The starting design was an antibody Fv directed at a Novel toxin 16 domain-containing protein from Bradyrhizobium sp., and it sat across the target's helices.

Target sequence: MVAVQQCSDAVKNFLQNNVNQICKPYPRRCRPGDSCQSMDDRIVQFSQCANARKTIDDVCFGGGDYGHQIAYTSARQDAAICVGLTPTAHRHDDS

Starting design: VH: EVQLVESGGGLVQPGGSLRLSCAASGYTFDVQFMNWVRQAPGKGLEWVGRILPDLGKAQYSGKFKGRFTISADTSKNTAYLQMNSLRAEDTAVYYCARDFNFFALGMAVWGQGTLVTVSS VL: DIQMTQSPSSLSASVGDRVTITCRSSQSLSANNLFAGLEWYQQKPGKAPKLLIYKVFILQSGVPSRFSGSGSGTDFTLTISSLQPEDFATYYCFQYLLSRLTFGQGTKVEIK

The predicted pose of the binder on its target:
């Protein structure tokens, strides 16, 4: 942890609680053969975790906290895995 | 401040196509969803779908699957709604609205809407 | 998809009245599901909707304290404790569960 906290302790504790609640029930990665609905739902879970991490890092650490940045990147990668596994037969449904 | 502006509405015949745009300013497209919501004259709000702009992944209400496509261009900070095979019942004001997770959840930021009229 | 039923479709009330609007959902909202929520929106003619309440009972910034939300499971209520002239509008509930999102049909609140 290199970055200096730039928000009040109350704000930081609130945002950290959001991170803990959203990111700790971390779902399994998408795999070939998962249903379209389950992959769409996991995209939401991974993306909300990434958003919670980005939010606390931006608001409290100026975008410079290494731990939140790694977790953000990992959550984004996990969402992208689900997007890449979307069957091509559903192109109209997914773009 | 954060603003959303819809454009591309107009008059179109049944069976036609239109592409609506939602230009965002005051922030950069990132991990937050961009929603499309419509409202037929004198009727209620109807969620159409949403997109994660940087992943290009859209999710739709089951009602619109197959006729509407949501996309985004992050270099232009703009989301799109492509509407094909339009029907009279698609006549509505179309809004874009942003999920906002900065201390609040939900669609906190809305555009002013663009009117689509489908009529022969 | 989630099905949402609002009631009543419309109501007439006087300034100062206590007003309640209900939503019933086909999908139960678990108290511990962080990826689910219920929201209330206000819309005046010719204007975009305005977020009032999220996560069932949390007021959006700038929303007067006369507005409150309550409920659990499948049944939810928006309450206006003392109706003001600016509260005559149409109100919508909105529920999401992961990738499924749905508005209620709306409730129009009119001057009696």
């Amino acid at each position: 942890m290199v970055a200096v906290q730039q928000c009040s302790d109350a704000v930081k504790n609130f945002l950290q609680n959001n991170v803990n609640q959203i990111c700790k029930p971390y779902p399994r990665r998408c795999r070939p053969g998962d249903s379209c609905q389950s992959m769409d739902d996991r995209i939401v879970q991974f993306s909300q975790c990434a958003n919670a991490r980005k939010t606390i890092d931006d608001v409290c650490f100026g975008g410079g906290d290494y731990g939140h940045q790694i977790a953000y990147t990992s959550a984004r990668q996990d969402a992208a895995i689900c997007v890449g596994l979307t069957p091509t037969a559903h192109r109209h449904d997914d773009s | 401040e954060v603003q959303l502006v819809e454009s591309g509405g107009g008059l179109v015949q049944p069976g036609g196509s239109l592409r609506l745009s939602c230009a965002a300013s005051g922030y950069t497209f990132d991990v937050q969803f961009m929603n499309w919501v419509r409202q037929a004259p004198g009727k209620g709000l109807e969620w159409v779908g949403r997109i994660l702009p940087d992943l290009g992944k859209a999710q739709y209400s089951g009602k619109f699957k197959g006729r509407f496509t949501i996309s985004a261009d992050t270099s232009k900070n703009t989301a799109y709604l492509q509407m094909n095979s339009l029907r009279a019942e698609d006549t509505a004001v179309y809004y874009c609205a942003r999920d906002f997770n900065f201390f609040a959840l939900g669609m906190a930021v809305w555009g002013q809407g663009t009117l689509v009229t489908v009529s022969s | 998809d989630i099905q949402m039923t609002q009631s009543p479709s419309s109501l007439s009330a006087s300034v100062g009245d206590r007003v309640t609007i209900t939503c019933r959902s086909s999908q139960s909202l678990s108290a511990n599901n962080l990826f689910a929520g219920l929201e209330w929106y206000q819309q005046k003619p010719g204007k975009a909707p305005k977020l009032l309440i999220y996560k069932v009972f949390i007021l959006q910034s700038g929303v007067p304290s006369r507005f409150s939300g309550s409920g659990s499971g499948t049944d939810f209520t928006l309450t206006i404790s003392s109706l003001q002239p600016e509260d005559f509008a149409t109100y919508y509930c909105f529920q999401y569960l992961l990738s499924r999102l749905t508005f209620g049909q709306g409730t129009k609140v009119e001057i009696k």

Every structure and binding effect described here came from computational prediction, not from measurement. Numbering is sequential along each chain, and residues without a chain name belong to the target.

Heavy-chain CDR-H2 covered I43, A79, A80 and V83 and formed salt bridges with D40 and R76, while CDR-H3 reached F14. Light-chain CDR-L1 lay against Q21 and I22, and CDR-L3 met Q37 and D41. Each variant was compared with its parent, the best design up to that point.

The first mutation, heavy-chain K57H, replaced a lysine that paired with D40 and rested on I43 and V83. The variant was predicted to grip the target more tightly, and became the parent. Histidine hydrogen-bonded to D40 and kept both nonpolar contacts, while heavy-chain Y60 gained a contact with H92. A compact polar ring may suit this partly hydrophobic site better than a flexible, charged chain.

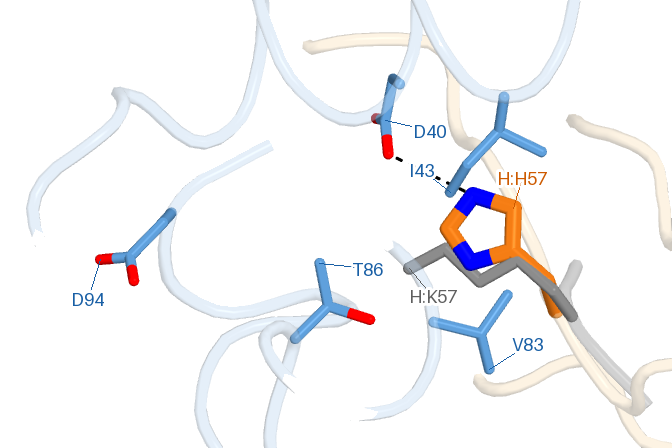
Heavy-chain K57H near D40, I43 and V83, with the old side chain gray, the new one orange and target residues blue. Only one of the repeated predictions is pictured each time, with dashes for its possible hydrogen bonds; the text goes by what most predictions agree on, which may be fewer bonds.

Heavy-chain L55A/F103A was combined with light-chain S99Y. The leucine had covered R76, A79, A80 and V83, the phenylalanine had touched F14 and L15, and the serine had hydrogen-bonded to Q37 and D41. The computed effect on binding was a large reduction, and no reliable pose emerged. Stripping two hydrophobic contacts while crowding a polar site could explain this, though the contributions were inseparable.

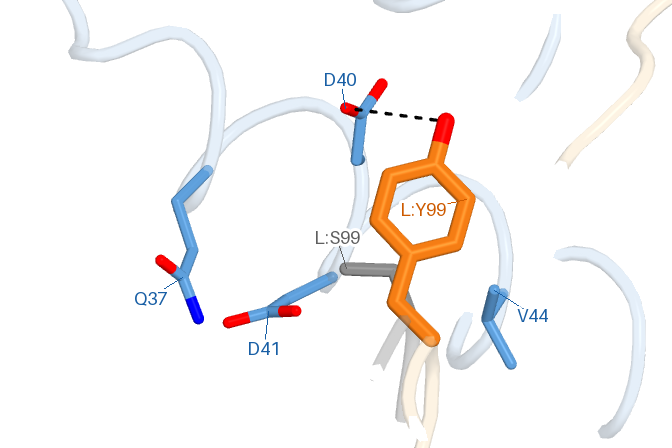
Light-chain S99Y beside Q37, D40 and D41.

Heavy-chain F103Y added a hydroxyl to the ring that lay against F14 and L15. The model suggested that recognition was unaffected. Tyrosine instead contacted N18 and hydrogen-bonded to it, apparently an even trade.

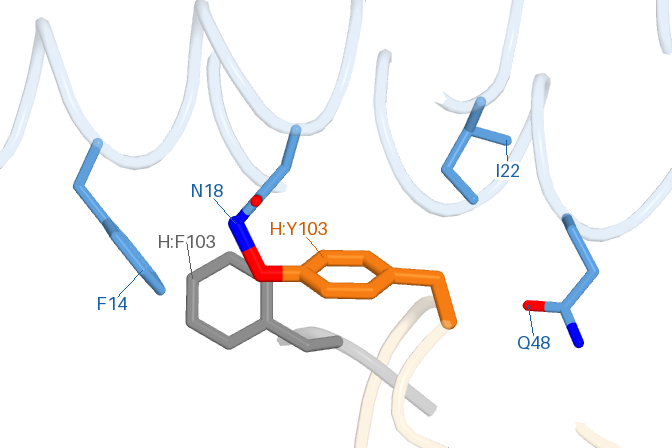
Heavy-chain F103Y near F14 and N18, with the old binder overlaid on the new pose.

Heavy-chain F102V/A104P came with light-chain L34P. The phenylalanine had touched T55, the alanine had no stable contact, and the leucine had met Q21 and I22. Predicted affinity improved, and all three mutations were carried forward. Valine only grazed L15 and N18, the heavy-chain proline made no lasting contact, and the light-chain proline kept the leucine's partners. The contacts did not explain the gain, although the prolines may have stiffened their loops.

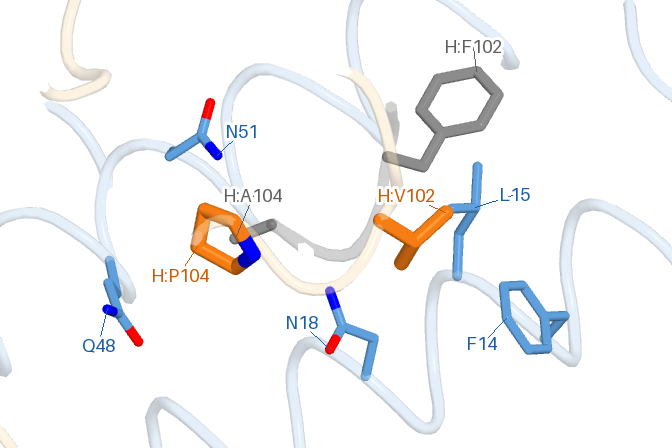
Heavy-chain F102V/A104P near L15, N18 and N51, with the old binder overlaid on the new pose.

Heavy-chain L55I/L105N was joined by light-chain F35E/S99E. The leucines had respectively covered the patch around A80 and brushed Q48, the phenylalanine had lain on I22, Q45 and Q48, and the serine had bonded to Q37 and D41. Carrying these mutations, the binder was expected to bind far worse than the parent. It had no dependable pose. Placing glutamate beside the acidic D40 and D41 was one plausible cause.

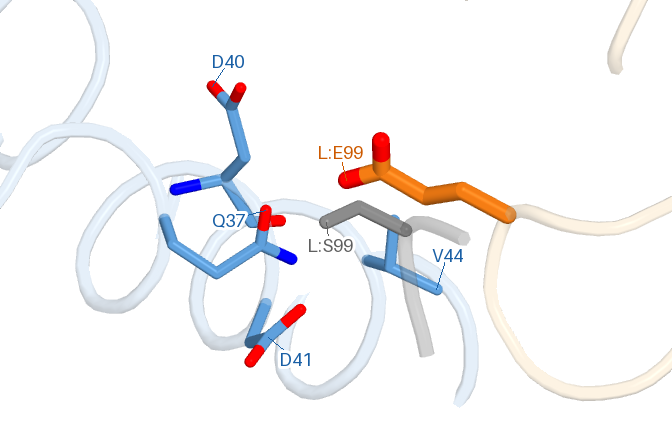
Light-chain S99E beside Q37, D40 and D41.

Heavy-chain L55W and light-chain F35V/L98N altered the residue over A80, the ring on I22, and a leucine against D41, V44 and Q45. With these in the sequence, computed affinity was essentially unchanged. Tryptophan covered the same patch, valine exchanged I22 for V44, and asparagine hydrogen-bonded to Q45. Light-chain K55 also bonded to N18, so new polar contacts may have offset lost packing.

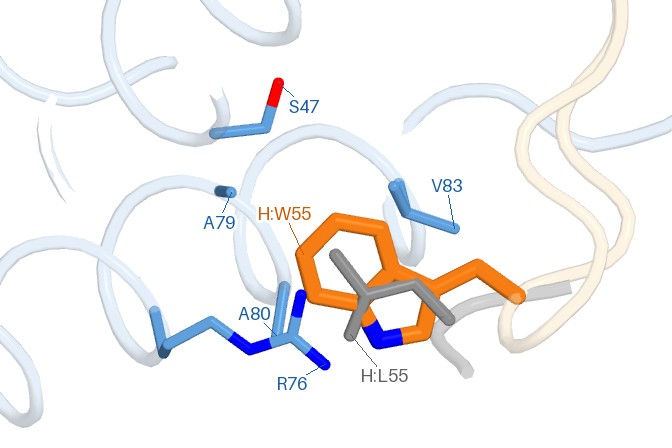
Heavy-chain L55W over R76, A79, A80 and V83.

Heavy-chain F103Y was tried again on the current parent, where the ring touched only F14. The variant was predicted to hold the target about as tightly as before. Tyrosine stayed on F14, and its hydroxyl seemed to add nothing.

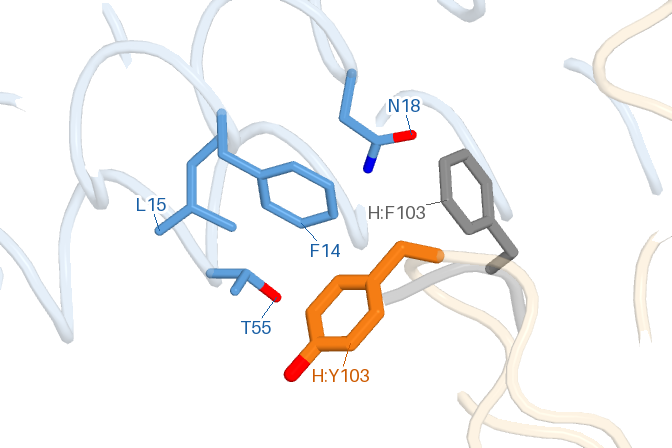
Heavy-chain F103Y near F14, L15 and N18.

In heavy-chain L52Y/L105K with light-chain P34G/L98I, the heavy-chain leucines had only skimmed I43, S47 and Q48. The proline had rested on Q21 and I22, and the light-chain leucine on D41, V44 and Q45. The modelled effect was a sharp reduction in binding. The pose shifted: tyrosine pressed on S47, lysine found no stable partner, glycine scarcely reached I22, and heavy-chain F33 lost V44, although isoleucine kept its site. Added bulk in CDR-H2 or a looser CDR-L1 might have been responsible.

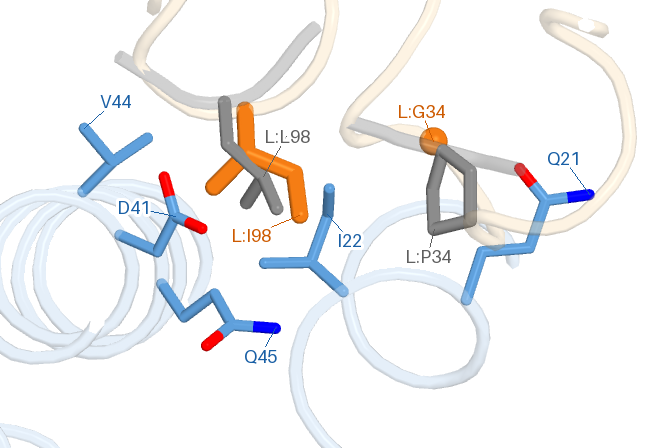
Light-chain L98I/P34G near Q21, I22, D41, V44 and Q45.

Heavy-chain F33D/L52I/F103Y and light-chain S99D changed the residues on V44, near S47, on F14, and bonded to Q37 and D41, respectively. The model indicated that this combination hindered recognition. The heavy-chain aspartate left V44 uncovered, and the light-chain aspartate sat close to D40 and D41. Heavy-chain H57 and Q59 both lost their hydrogen bonds to D40, consistent with charge repulsion disturbing that site.

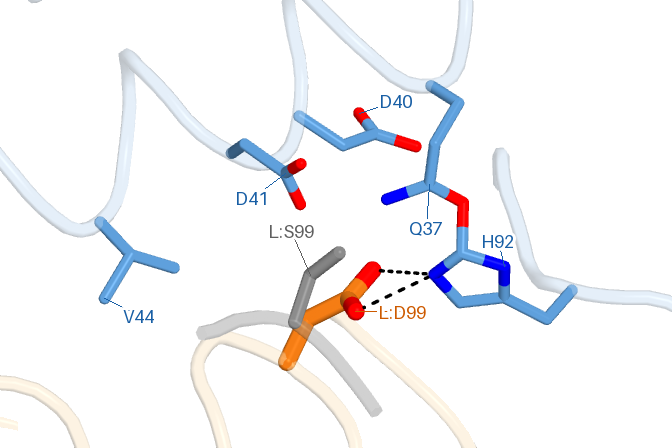
Light-chain S99D beside Q37, D40 and D41.

Heavy-chain V31T/Q32H/L52I/H57Y replaced a valine on N51, Y72 and R76, two residues marginally touching N51 and I43/S47, and the histidine bonded to D40. Predicted affinity stayed level. Threonine hydrogen-bonded to N51, the new histidine leaned on it, and tyrosine preserved the D40 bond. Contacts lost from heavy-chain L55 to A79 and heavy-chain Q59 to D40 perhaps cancelled the gains.

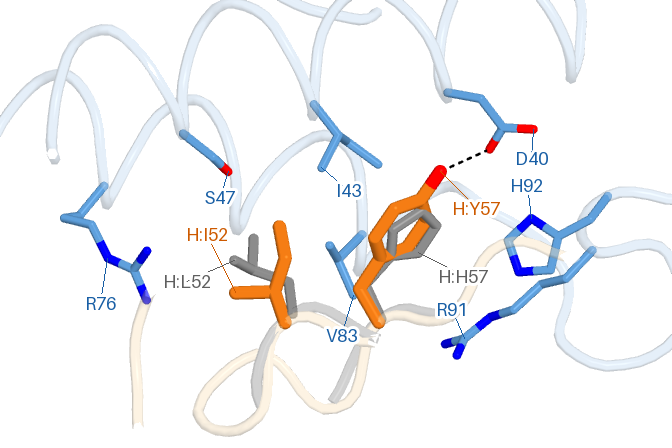
Heavy-chain H57Y/L52I near D40, I43, S47 and V83.

Heavy-chain V31T/F33W/F103Y was combined with light-chain V56A. The heavy-chain valine had touched N51, Y72 and R76, the phenylalanines had touched V44 and F14, and the light-chain valine had no persistent contact. This variant was expected to bind better, and became the parent. Tryptophan spanned I43 and V44 and hydrogen-bonded to S47, threonine made a backbone hydrogen bond with N51, and tyrosine remained on F14. The indole, offering both nonpolar surface and a hydrogen-bond donor, was a likely contributor, though it was never tested alone.

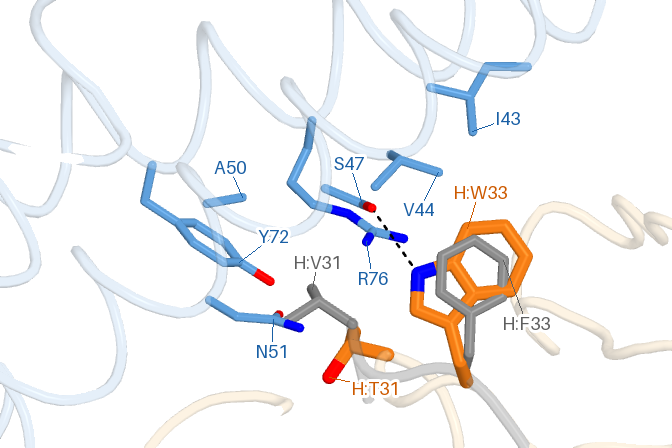
Heavy-chain V31T/F33W near I43, V44, S47 and N51.

Heavy-chain Q32D/Q59N/V102P came with light-chain P34L. The first glutamine had grazed N51, the second had bonded to the D40 backbone, the valine had brushed T55, and the proline had met Q21 and I22. With these mutations in place, computed affinity was lower. Asparagine lost the D40 bond, probably through shorter reach. The new proline touched A52, and heavy-chain Y103 moved from F14 to I22. Leucine kept the old proline's contacts but may have left CDR-L1 more flexible.

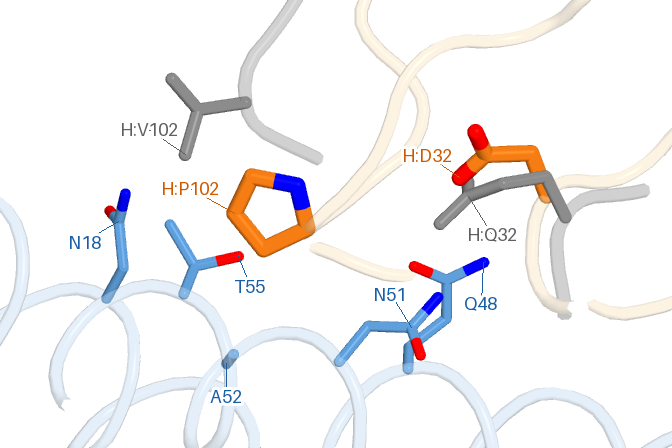
Heavy-chain V102P/Q32D near N51, A52 and T55, with the old binder overlaid on the new pose.

Heavy-chain T31I/R50M/Y103F changed the threonine at N51 and R76, an arginine just reaching V44, and the ring on F14. The predicted grip matched the parent's. Isoleucine retained the backbone bond to N51 and added K54, while the other two kept their contacts. Neither hydroxyl appeared essential.

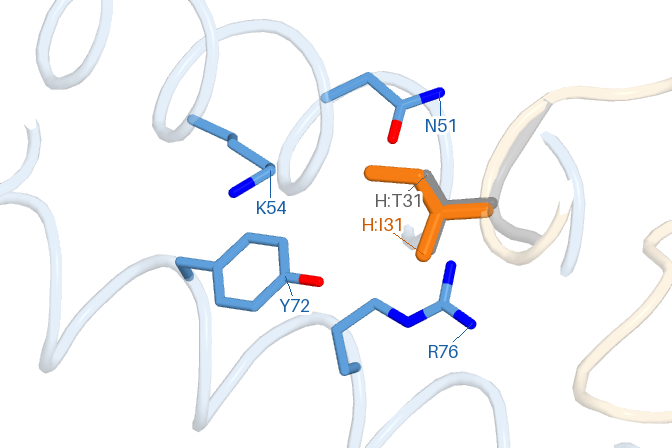
Heavy-chain T31I near N51, K54 and R76.

Light-chain F35T removed the ring lying on I22, Q45 and Q48. Its computed effect was neutral. Threonine made only glancing contact with Q45 and Q48, which implied that the ring contributed less than its footprint suggested.

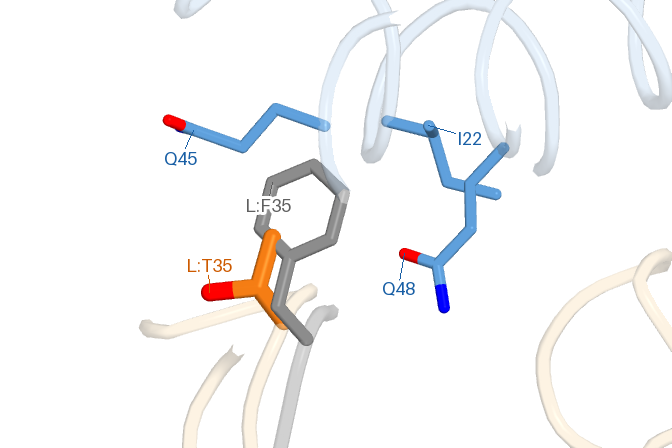
Light-chain F35T near I22, Q45 and Q48.

Heavy-chain R50N/L55P/Y103F replaced the arginine near V44, the leucine over R76, A79, A80 and V83, and the tyrosine on F14. The model pointed to poorer recognition. Proline retained only V83, asparagine lost contact, phenylalanine drifted off F14, and heavy-chain Q59 lost its D40 bond. Uncovering the alanine patch was a probable cost.

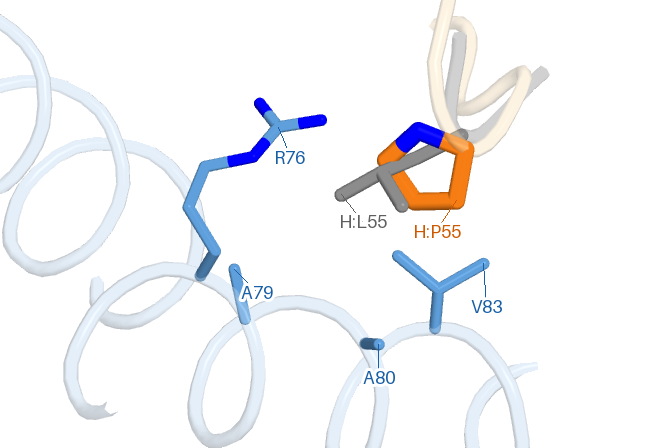
Heavy-chain L55P by R76, A79, A80 and V83.

Heavy-chain T31V/H57Y and light-chain F35I/L98F altered the residues bonded to N51 and D40, the ring on I22, and the leucine against D41 and Q45. Predicted affinity fell. Tyrosine and the new phenylalanine kept their predecessors' contacts, but valine lost the N51 bond and isoleucine exchanged I22 for V44. Heavy-chain W33 also lost I43 and its S47 bond, which may have mattered as much as any direct change.

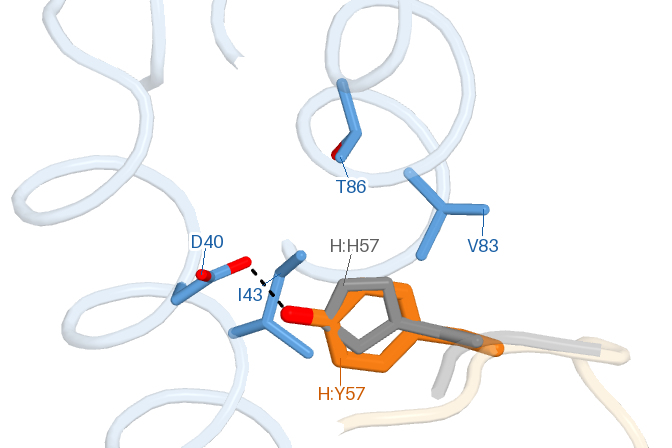
Heavy-chain H57Y near D40, I43 and V83.

The best design overall carried heavy-chain V31T/F33W/K57H/F102V/F103Y/A104P and light-chain L34P/V56A. It had a confidently modelled interface and was predicted to bind far better than the start.

Final design: VH: EVQLVESGGGLVQPGGSLRLSCAASGYTFDTQWMNWVRQAPGKGLEWVGRILPDLGHAQYSGKFKGRFTISADTSKNTAYLQMNSLRAEDTAVYYCARDFNVYPLGMAVWGQGTLVTVSS VL: DIQMTQSPSSLSASVGDRVTITCRSSQSLSANNPFAGLEWYQQKPGKAPKLLIYKAFILQSGVPSRFSGSGSGTDFTLTISSLQPEDFATYYCFQYLLSRLTFGQGTKVEIK

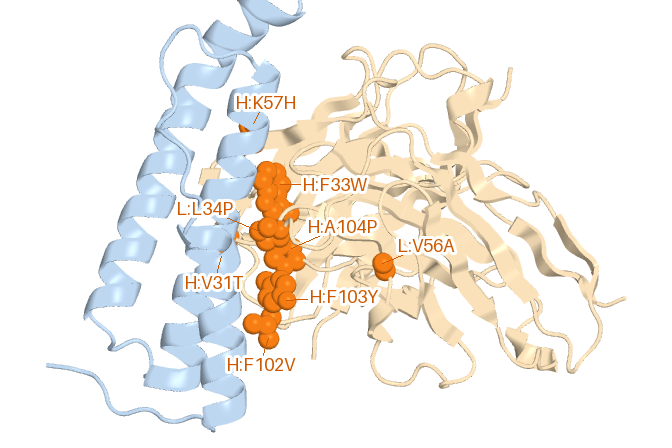
The final complex, with the target pale blue, the binder pale orange and side chains differing from the start as orange spheres.

The predictions favored neutral hydrogen-bonding groups around Q37, D40 and D41: serine at light-chain 99, glutamine at heavy-chain 59 and histidine at heavy-chain 57. They also favored tryptophan at heavy-chain 33 over I43, V44 and S47, and leucine or tryptophan at heavy-chain 55 over A79, A80 and V83, with heavy-chain D54 paired to R76. Heavy-chain 31 suited threonine or isoleucine with a backbone bond to N51, heavy-chain 103 accepted phenylalanine or tyrosine against F14, and light-chain 34 fared best as proline, whereas light-chain 35 tolerated smaller uncharged residues. On the evidence of combined mutations, the changes to avoid were acidic or bulky residues beside D40 and D41, shortening heavy-chain Q59, and shrinking the side chain at heavy-chain 33 or 55.